User: This site on the bacterial repressor LexA mixes strands and loops, with greasy side chains lying among charged and polar ones. How can a nanobody cover the greasy parts while satisfying polar groups that would otherwise bond with water?

Target: MRITDSVDLPLLGFIAAGSPIEPHTDSEASFKVSPEMISGKKRSYVLQVKGKSMIEDHIDDGDYVVIEETQNVTDGDIVVALLDNGLATLKRFYKELTRVRLEPANSSMSPIYATNVQIQGRVVGLIRKFQY

Starting nanobody: QVQLVESGGGLVQAGGSLRLSCAASGRIDNFDAMGWFRQAPGKEREFVAVVSLSDDRTDYAHSVKGRFTISRDNAKNTVYLQMNSLKPEDTAVYYCAVISMKGYNIEYEYWGQGTQVTVSS

Backbone model:
Amino acid sequence: MRITDSVDLPLLGFIAAGSPIEPHTDSEASFKVSPEMISGKKRSYVLQVKGKSMIEDHIDDGDYVVIEETQNVTDGDIVVALLDNGLATLKRFYKELTRVRLEPANSSMSPIYATNVQIQGRVVGLIRKFQY
Amino acid sequence: QVQLVESGGGLVQAGGSLRLSCAASGRIDNFDAMGWFRQAPGKEREFVAVVSLSDDRTDYAHSVKGRFTISRDNAKNTVYLQMNSLKPEDTAVYYCAVISMKGYNIEYEYWGQGTQVTVSS
Repeated sequence: MRITDSVDLPLLGFIAAGSPIEPHTDSEASFKVSPEMISGKKRSYVLQVKGKSMIEDHIDDGDYVVIEETQNVTDGDIVVALLDNGLATLKRFYKELTRVRLEPANSSMSPIYATNVQIQGRVVGLIRKFQY
Repeated sequence: QVQLVESGGGLVQAGGSLRLSCAASGRIDNFDAMGWFRQAPGKEREFVAVVSLSDDRTDYAHSVKGRFTISRDNAKNTVYLQMNSLKPEDTAVYYCAVISMKGYNIEYEYWGQGTQVTVSS
């Protein structure tokens, strides 16, 4: 057994479109993941998804997303974005000439357009627990 | 420091055309784009058109696509808005702006004083 083959990632909270990130009720919760899932040079953490804004990208309510902290993202990345009203969202990122477009992966929902956005990180992994 | 001066506004009948100009004085090579915005009485200012200063890519509000064309004269620090097939709902004060992108934040650094466009039915 190699104990050094896993990395503990903190579970920091929930992400739901149009809400602040809610702290997780167990503030010591964490996930052990393979080092291959993450960058060794950047911090990573986990959020639990609330809602269905990314269901068509196969990220469902209750899933856990592994977030790489970065402000440097590219078009099409799934990002954690903080809007100027303090609300957080999980969306696909696109940079346009006069605005940022944050695109849901849900055909019943509309994009968010913003001129002031803080990118907190991007999704690099997905963890889904099945309960029997 | 940048000063922006709009010209070319006026009164025109529906279906007519106008060409707006925005002359920039000062250095604009530190900015990413120049664009046109408009504000009708009792309404919020809205985006109309933009051109990238680095590669001349353009974008337009949906309400003006196919009718309005933004262009610029690289030598004169001037952008133009050709407005064709004008409608009464195009009536507004038209403003020119320079645009900076700092990371993912878009800032409208300088604005002109505006030029009135009035489209009569």

Model: It has to match both shape and hydrogen bonding, and the starting nanobody has no reliable predicted placement on LexA. All structures and outcomes here are computational estimates, not measurements. Residues are numbered sequentially along each chain, without an antibody numbering scheme.

User: What is the impact on binding strength of threonine in place of the binder's Ile99, in CDR3?

Model: Predicted binding strength decreases. Threonine is smaller and more polar, but neither design settles convincingly on the target, so contacts cannot explain the drop. Ile99 stays.

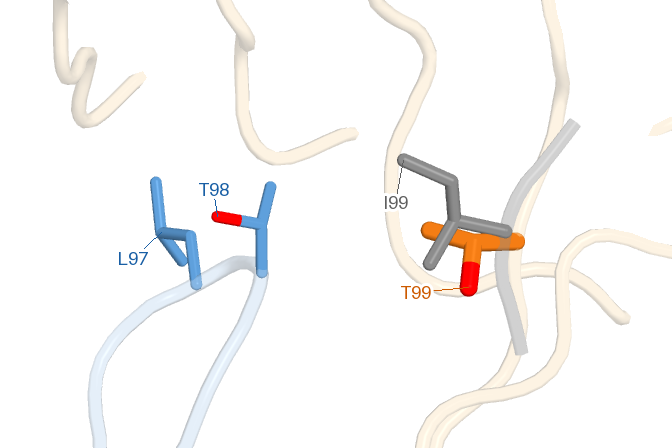
Threonine in place of Ile99 near target Leu97 and Thr98, with the old side chain gray, the new one orange and the target's residues blue. Each close-up shows one of several predicted models, with close polar atoms joined by dashes; a bond that most other predictions lack is treated as absent in the text.

User: Does a variant with glycine in place of Asn30, valine in place of Ser52 and valine in place of Ile106 gain or lose affinity?

Model: It gains predicted affinity and becomes the best design so far. A defined pose appears, in which Val106 in CDR3 rests against target Thr98 and Thr115 and forms a backbone-to-backbone hydrogen bond with the latter. Val52 in CDR2 grazes target Leu97, while Gly30 in CDR1 makes no lasting contact. No single substitution can take the credit.

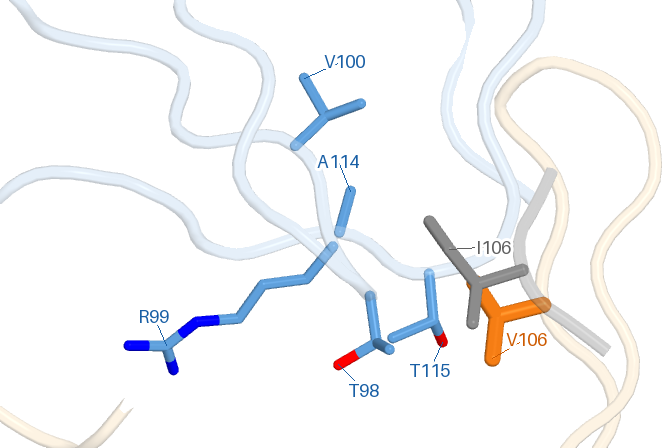
Valine in place of Ile106, with target residues including Thr98 and Thr115.

User: Is the effect of serine in place of Asn105 positive, negative or null?

Model: Negative for predicted affinity. Asn105 in CDR3 hydrogen-bonds to the backbone of target Val117, and with serine the pose becomes uncertain. The shorter side chain may be unable to reach that backbone.

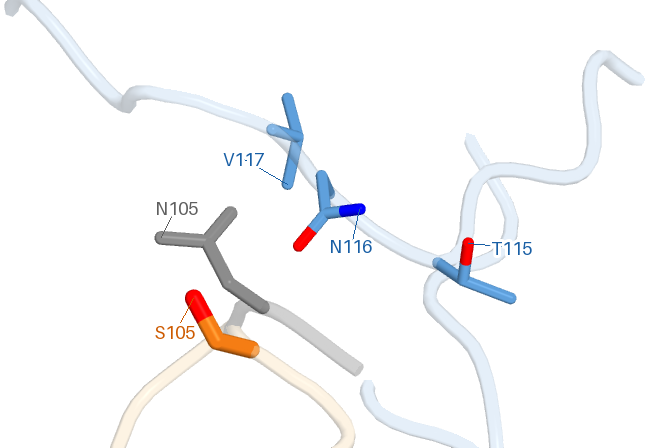
Serine in place of Asn105, with target Thr115, Asn116 and Val117.

User: On this newer design, how would threonine in place of Ile99 affect complex formation?

Model: Complex formation is predicted to be strongly disfavoured. Ile99 lies against target Thr98, whereas the variant has no dependable placement. Threonine probably supplies too little nonpolar surface for that contact.

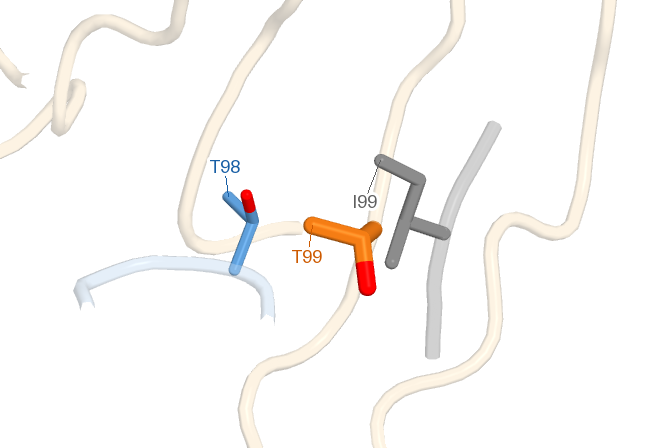
Threonine in place of Ile99, beside target Thr98.

User: What consequence does aspartate in place of Tyr108 have?

Model: Modelled binding becomes much stronger, making this the best design so far. Tyr108 in CDR3 only brushes target Thr115, and aspartate has no steady partner. Elsewhere, the binder's Tyr104 and Asn105 gain packing against target Val117, while its Val106 leaves target Thr98. The benefit therefore seems indirect, perhaps because removing a bulky ring lets the loop settle differently.

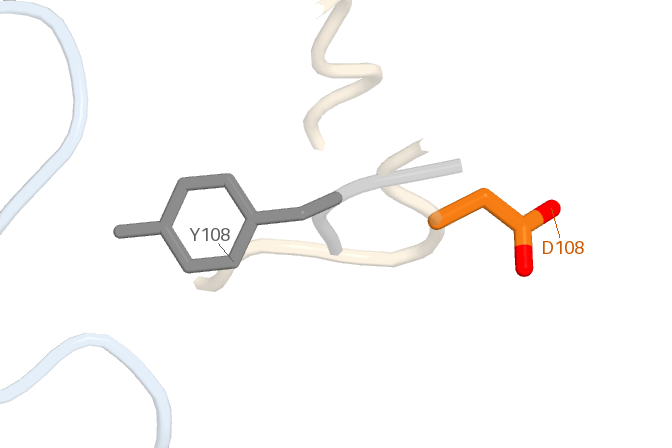
Aspartate in place of Tyr108, with the old binder overlaid on the new pose and no target residue near enough to draw.

User: With Asp108 present, is serine in place of Asn105 better, worse or the same?

Model: Far worse, by prediction. Asn105 now nestles against target Thr115, Asn116 and Val117, still bonding to the Val117 backbone. Serine again leaves the pose unresolved, suggesting that the amide's reach and shape matter.

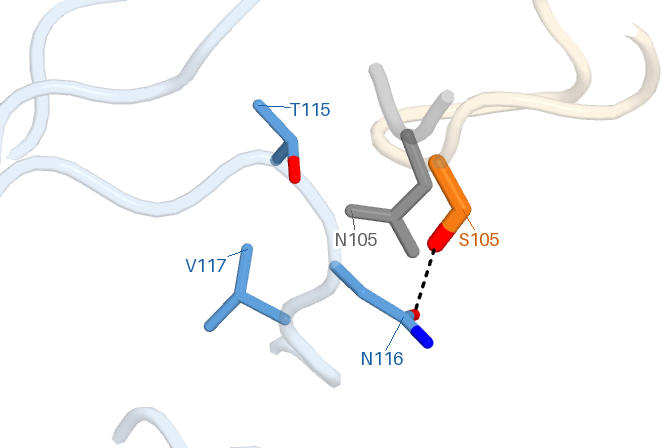
Serine in place of Asn105, alongside target Thr115, Asn116 and Val117.

User: What happens to binding strength with tyrosine in place of Val50, glycine in place of Met101 and phenylalanine in place of Tyr104?

Model: Computed binding strength decreases sharply. Val50 in CDR2 contacts target Leu97 and Thr98, and Met101 in CDR3 also meets that threonine. Tyr104 lies against target Phe93, Lys95, Val100, Val117 and Ile119, hydrogen-bonding to the Ile119 backbone. The variant has no clear pose, and crowding at 50, lost packing at 101 or the missing hydroxyl at 104 could each contribute.

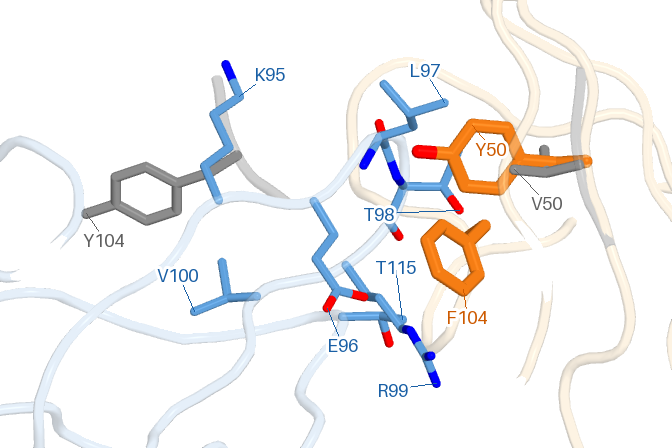
Phenylalanine in place of Tyr104 and tyrosine in place of Val50, overlaid on the earlier pose with target Lys95 through Val100 and Thr115.

User: Does lysine in place of Arg57 gain or lose affinity?

Model: Neither; predicted affinity is about the same, and Arg57 is retained. This CDR2 arginine leans on target Leu97, which lysine only skims, and the binder's Asn105 loses its packing against target Val117. Both side chains are long and positively charged, which may explain the tolerance.

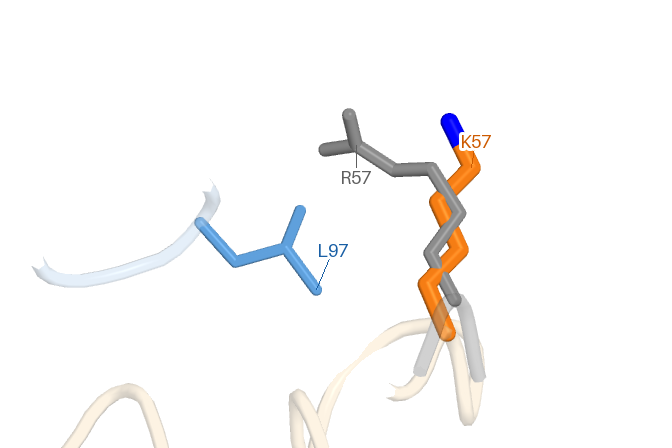
Lysine in place of Arg57, beside target Leu97.

User: Is threonine in place of Val106 positive, negative or null for affinity?

Model: Strongly negative in the prediction. Val106 packs against target Thr115 and pairs with its backbone, but the variant finds no settled position. Threonine has nearly the same shape and could make the same backbone bond, so exchanging a methyl for a water-loving hydroxyl is the likely cost.

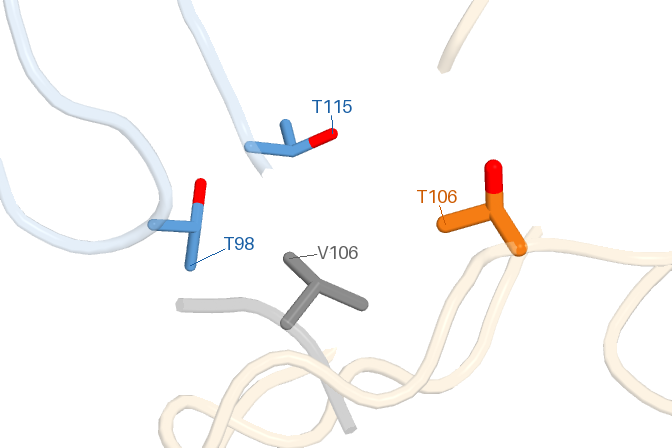
Threonine in place of Val106, overlaid on the earlier pose with target Thr98 and Thr115.

User: Predict the outcome of proline in place of Tyr104, aspartate in place of Asn105 and isoleucine in place of Val106.

Model: Complex formation is predicted to be heavily disfavoured. The original residues bond to the backbones of target Ile119, Val117 and Thr115, respectively, and no credible pose survives their replacement. Proline removes the aromatic ring, aspartate lacks the amide's hydrogen-bond donor, and isoleucine adds bulk, though their effects cannot be separated.

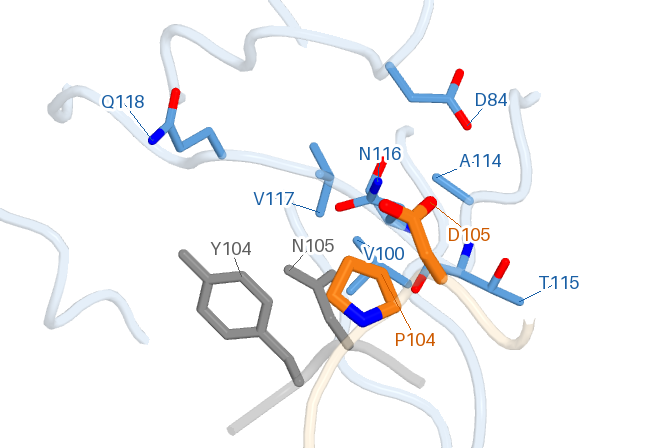
Proline in place of Tyr104 and aspartate in place of Asn105, overlaid on the earlier pose with target residues including Val100 and Thr115 through Gln118.

User: What follows from tyrosine in place of Thr58, aspartate in place of Gly103 and proline in place of Val106?

Model: Binding is expected to become much weaker. Thr58 in CDR2 has only glancing contact with target Leu97, as does Gly103 in CDR3 with target Lys95. The variant cannot be placed reliably. Proline has no backbone NH and might disrupt pairing with target Thr115, but the other substitutions may also hurt.

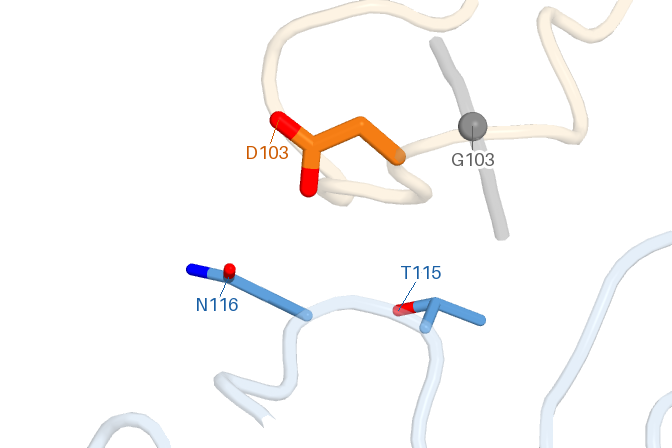
Aspartate in place of Gly103, overlaid on the earlier pose with target Thr115 and Asn116.

User: Is serine in place of Val52, restoring the starting residue, better, worse or the same?

Model: Better, by prediction, and it becomes the best design so far. Either residue sits against target Leu97. With serine, the binder's Asp59 gains a hydrogen bond to the Leu97 backbone, and its Tyr104 bonds to the backbone of target Val73, although Tyr104 and Asn105 stop packing against target Val117. The smaller side chain may let the nanobody seat itself better for these bonds.

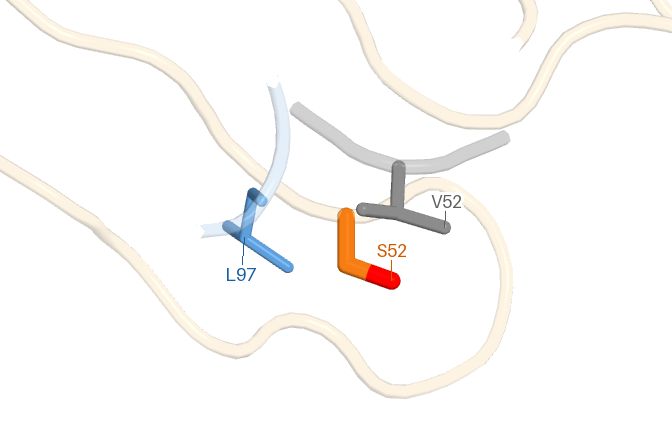
Serine in place of Val52, beside target Leu97.

User: Identify the impact of valine in place of Ser52, valine in place of Thr58 and tyrosine in place of Met101.

Model: Predicted binding strength falls steeply. Ser52 and, marginally, Thr58 touch target Leu97, while Met101 covers target Thr98; the variant has no trustworthy pose. Valine at 52 undoes the preceding gain, and a rigid ring may fit less easily than flexible methionine, but each substitution's share is unknown.

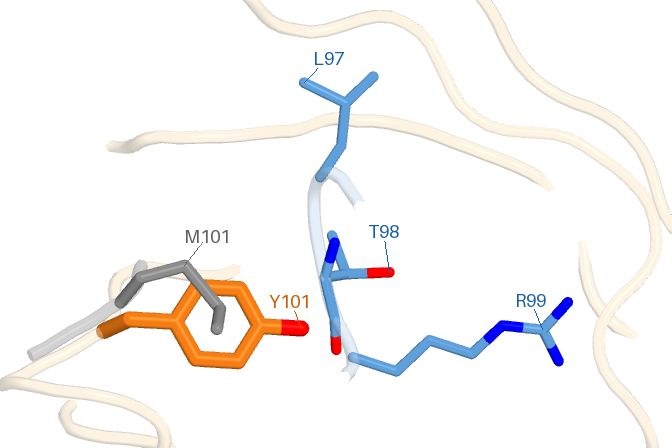
Tyrosine in place of Met101, overlaid on the earlier pose with target Leu97, Thr98 and Arg99.

User: Does tryptophan in place of Gly103 gain or lose affinity?

Model: It loses a great deal of predicted affinity. Gly103 scarcely reaches target Lys95, so lost contact hardly explains why the pose becomes uncertain. The loop may need glycine's flexibility or small size to position the residues that follow.

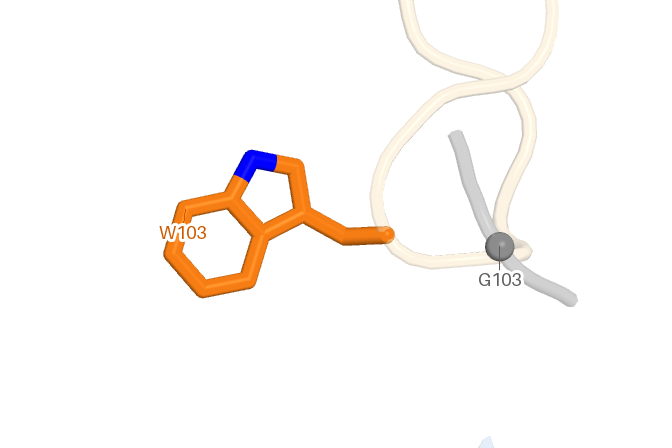
Tryptophan in place of Gly103, overlaid on the earlier pose with no target residue near enough to draw.

User: Is the effect of glutamine in place of Tyr104 positive, negative or null?

Model: Roughly null for predicted affinity, so Tyr104 stays. Glutamine keeps contact with target Lys95 and Val100 but gives up target Phe93, Ile119 and the Val73 backbone bond. The binder's Asn105 gains a hydrogen bond to target Asn116, which may compensate. An aromatic ring appears not to be essential here.

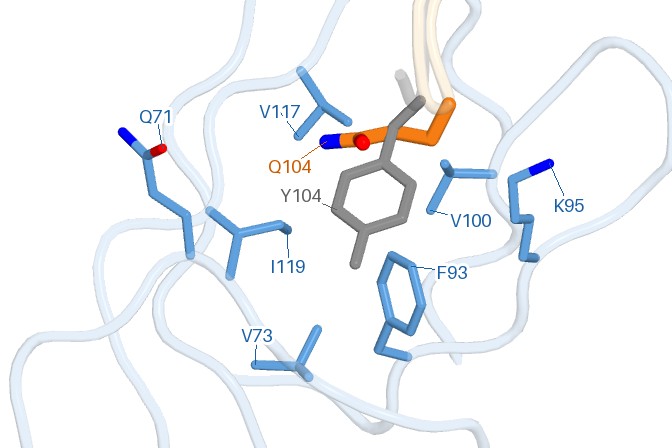
Glutamine in place of Tyr104, with target residues including Val73, Phe93, Lys95, Val100 and Ile119.

User: How would histidine in place of Asp59 affect complex formation?

Model: It is predicted to be strongly disfavoured. Asp59 in CDR2 presses against target Leu97 and bonds to its backbone, despite the nearby negative charge of target Glu96. Histidine would relieve that repulsion, yet yields no convincing pose. The compact carboxylate's hydrogen bond probably outweighs the charge penalty.

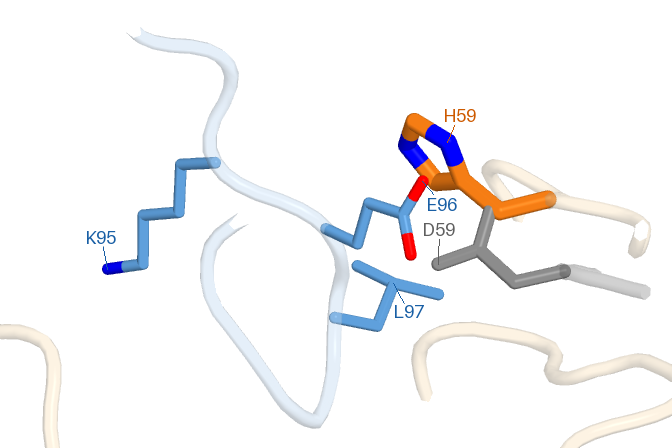
Histidine in place of Asp59, with target Lys95, Glu96 and Leu97.

User: What consequence does aspartate in place of Tyr104 have?

Model: Modelled binding becomes much weaker. Tyrosine covers target Phe93, Lys95, Val100 and Ile119, whereas aspartate leaves the binder without a definite placement. Unlike the longer, neutral glutamine, it would bring a charge into a largely nonpolar patch, a cost the lysine apparently cannot offset.

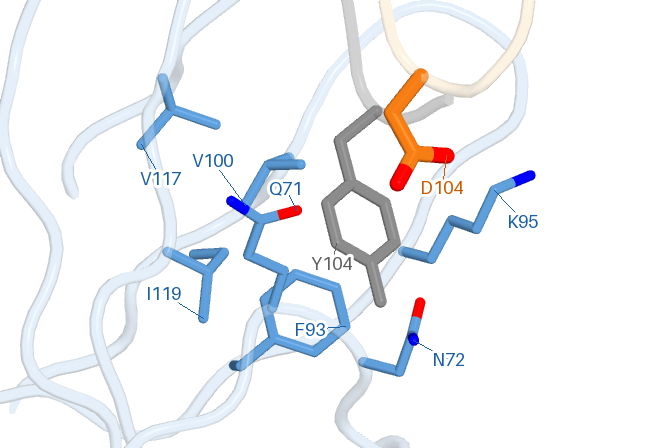
Aspartate in place of Tyr104, overlaid on the earlier pose with target residues including Phe93, Lys95, Val100 and Ile119.

User: Is a variant with threonine in place of Arg57, asparagine in place of Asp59 and leucine in place of Tyr104 better, worse or the same?

Model: Far worse, by prediction. Arg57 and Asp59 both contact target Leu97, and Tyr104 bonds to the backbone of target Val73; the variant has no assured pose. Threonine is shorter, asparagine is a weaker hydrogen-bond acceptor, and leucine's side chain cannot hydrogen-bond. Any of these could contribute.

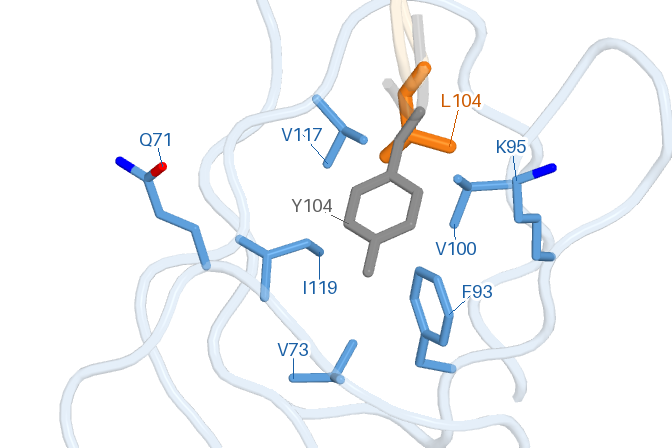
Leucine in place of Tyr104, overlaid on the earlier pose with target residues including Val73, Phe93, Val100 and Ile119.

User: Which design is best overall?

Model: The one carrying glycine in place of Asn30, valine in place of Ile106 and aspartate in place of Tyr108, with Ser52 restored. It is predicted to bind far better than the start, though confidence in its interface is only moderate.

Final nanobody: QVQLVESGGGLVQAGGSLRLSCAASGRIDGFDAMGWFRQAPGKEREFVAVVSLSDDRTDYAHSVKGRFTISRDNAKNTVYLQMNSLKPEDTAVYYCAVISMKGYNVEDEYWGQGTQVTVSS

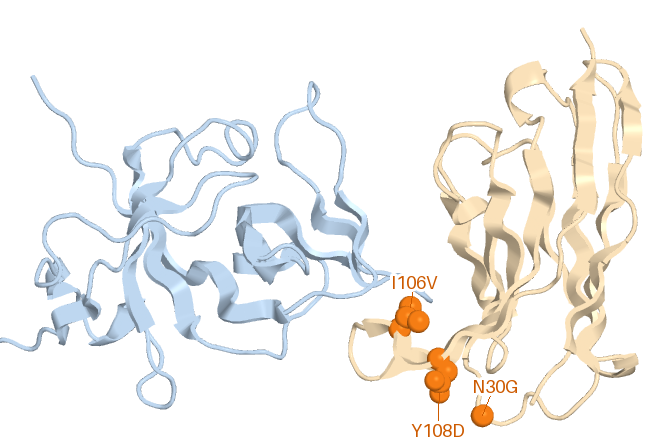
The whole final complex, with the target pale blue, the binder pale orange and side chains that differ from the start as orange spheres.

User: What does this target want from a binder?

Model: The predictions favour packing combined with hydrogen bonds to the target's backbone. Around target Leu97 and Thr98, the binder supplies nonpolar Val50, Ile99 and Met101, a small serine at 52, arginine or lysine at 57, and aspartate at 59 as a hydrogen-bond acceptor. Its framework Phe47 rests on target Arg99.

Further along CDR3, they favour glycine at 103, tyrosine or glutamine at 104 against target Lys95 and Val100, asparagine at 105 for the backbone of target Val117, and valine at 106 alongside target Thr115. Aspartate is preferred to tyrosine at 108, apparently indirectly.

They argue against threonine at 99 or 106, histidine at 59, tryptophan at 103, aspartate at 104 and serine at 105. Evidence at 30, 50, 58 and 101 is weaker, because those binder positions change only in combination with others.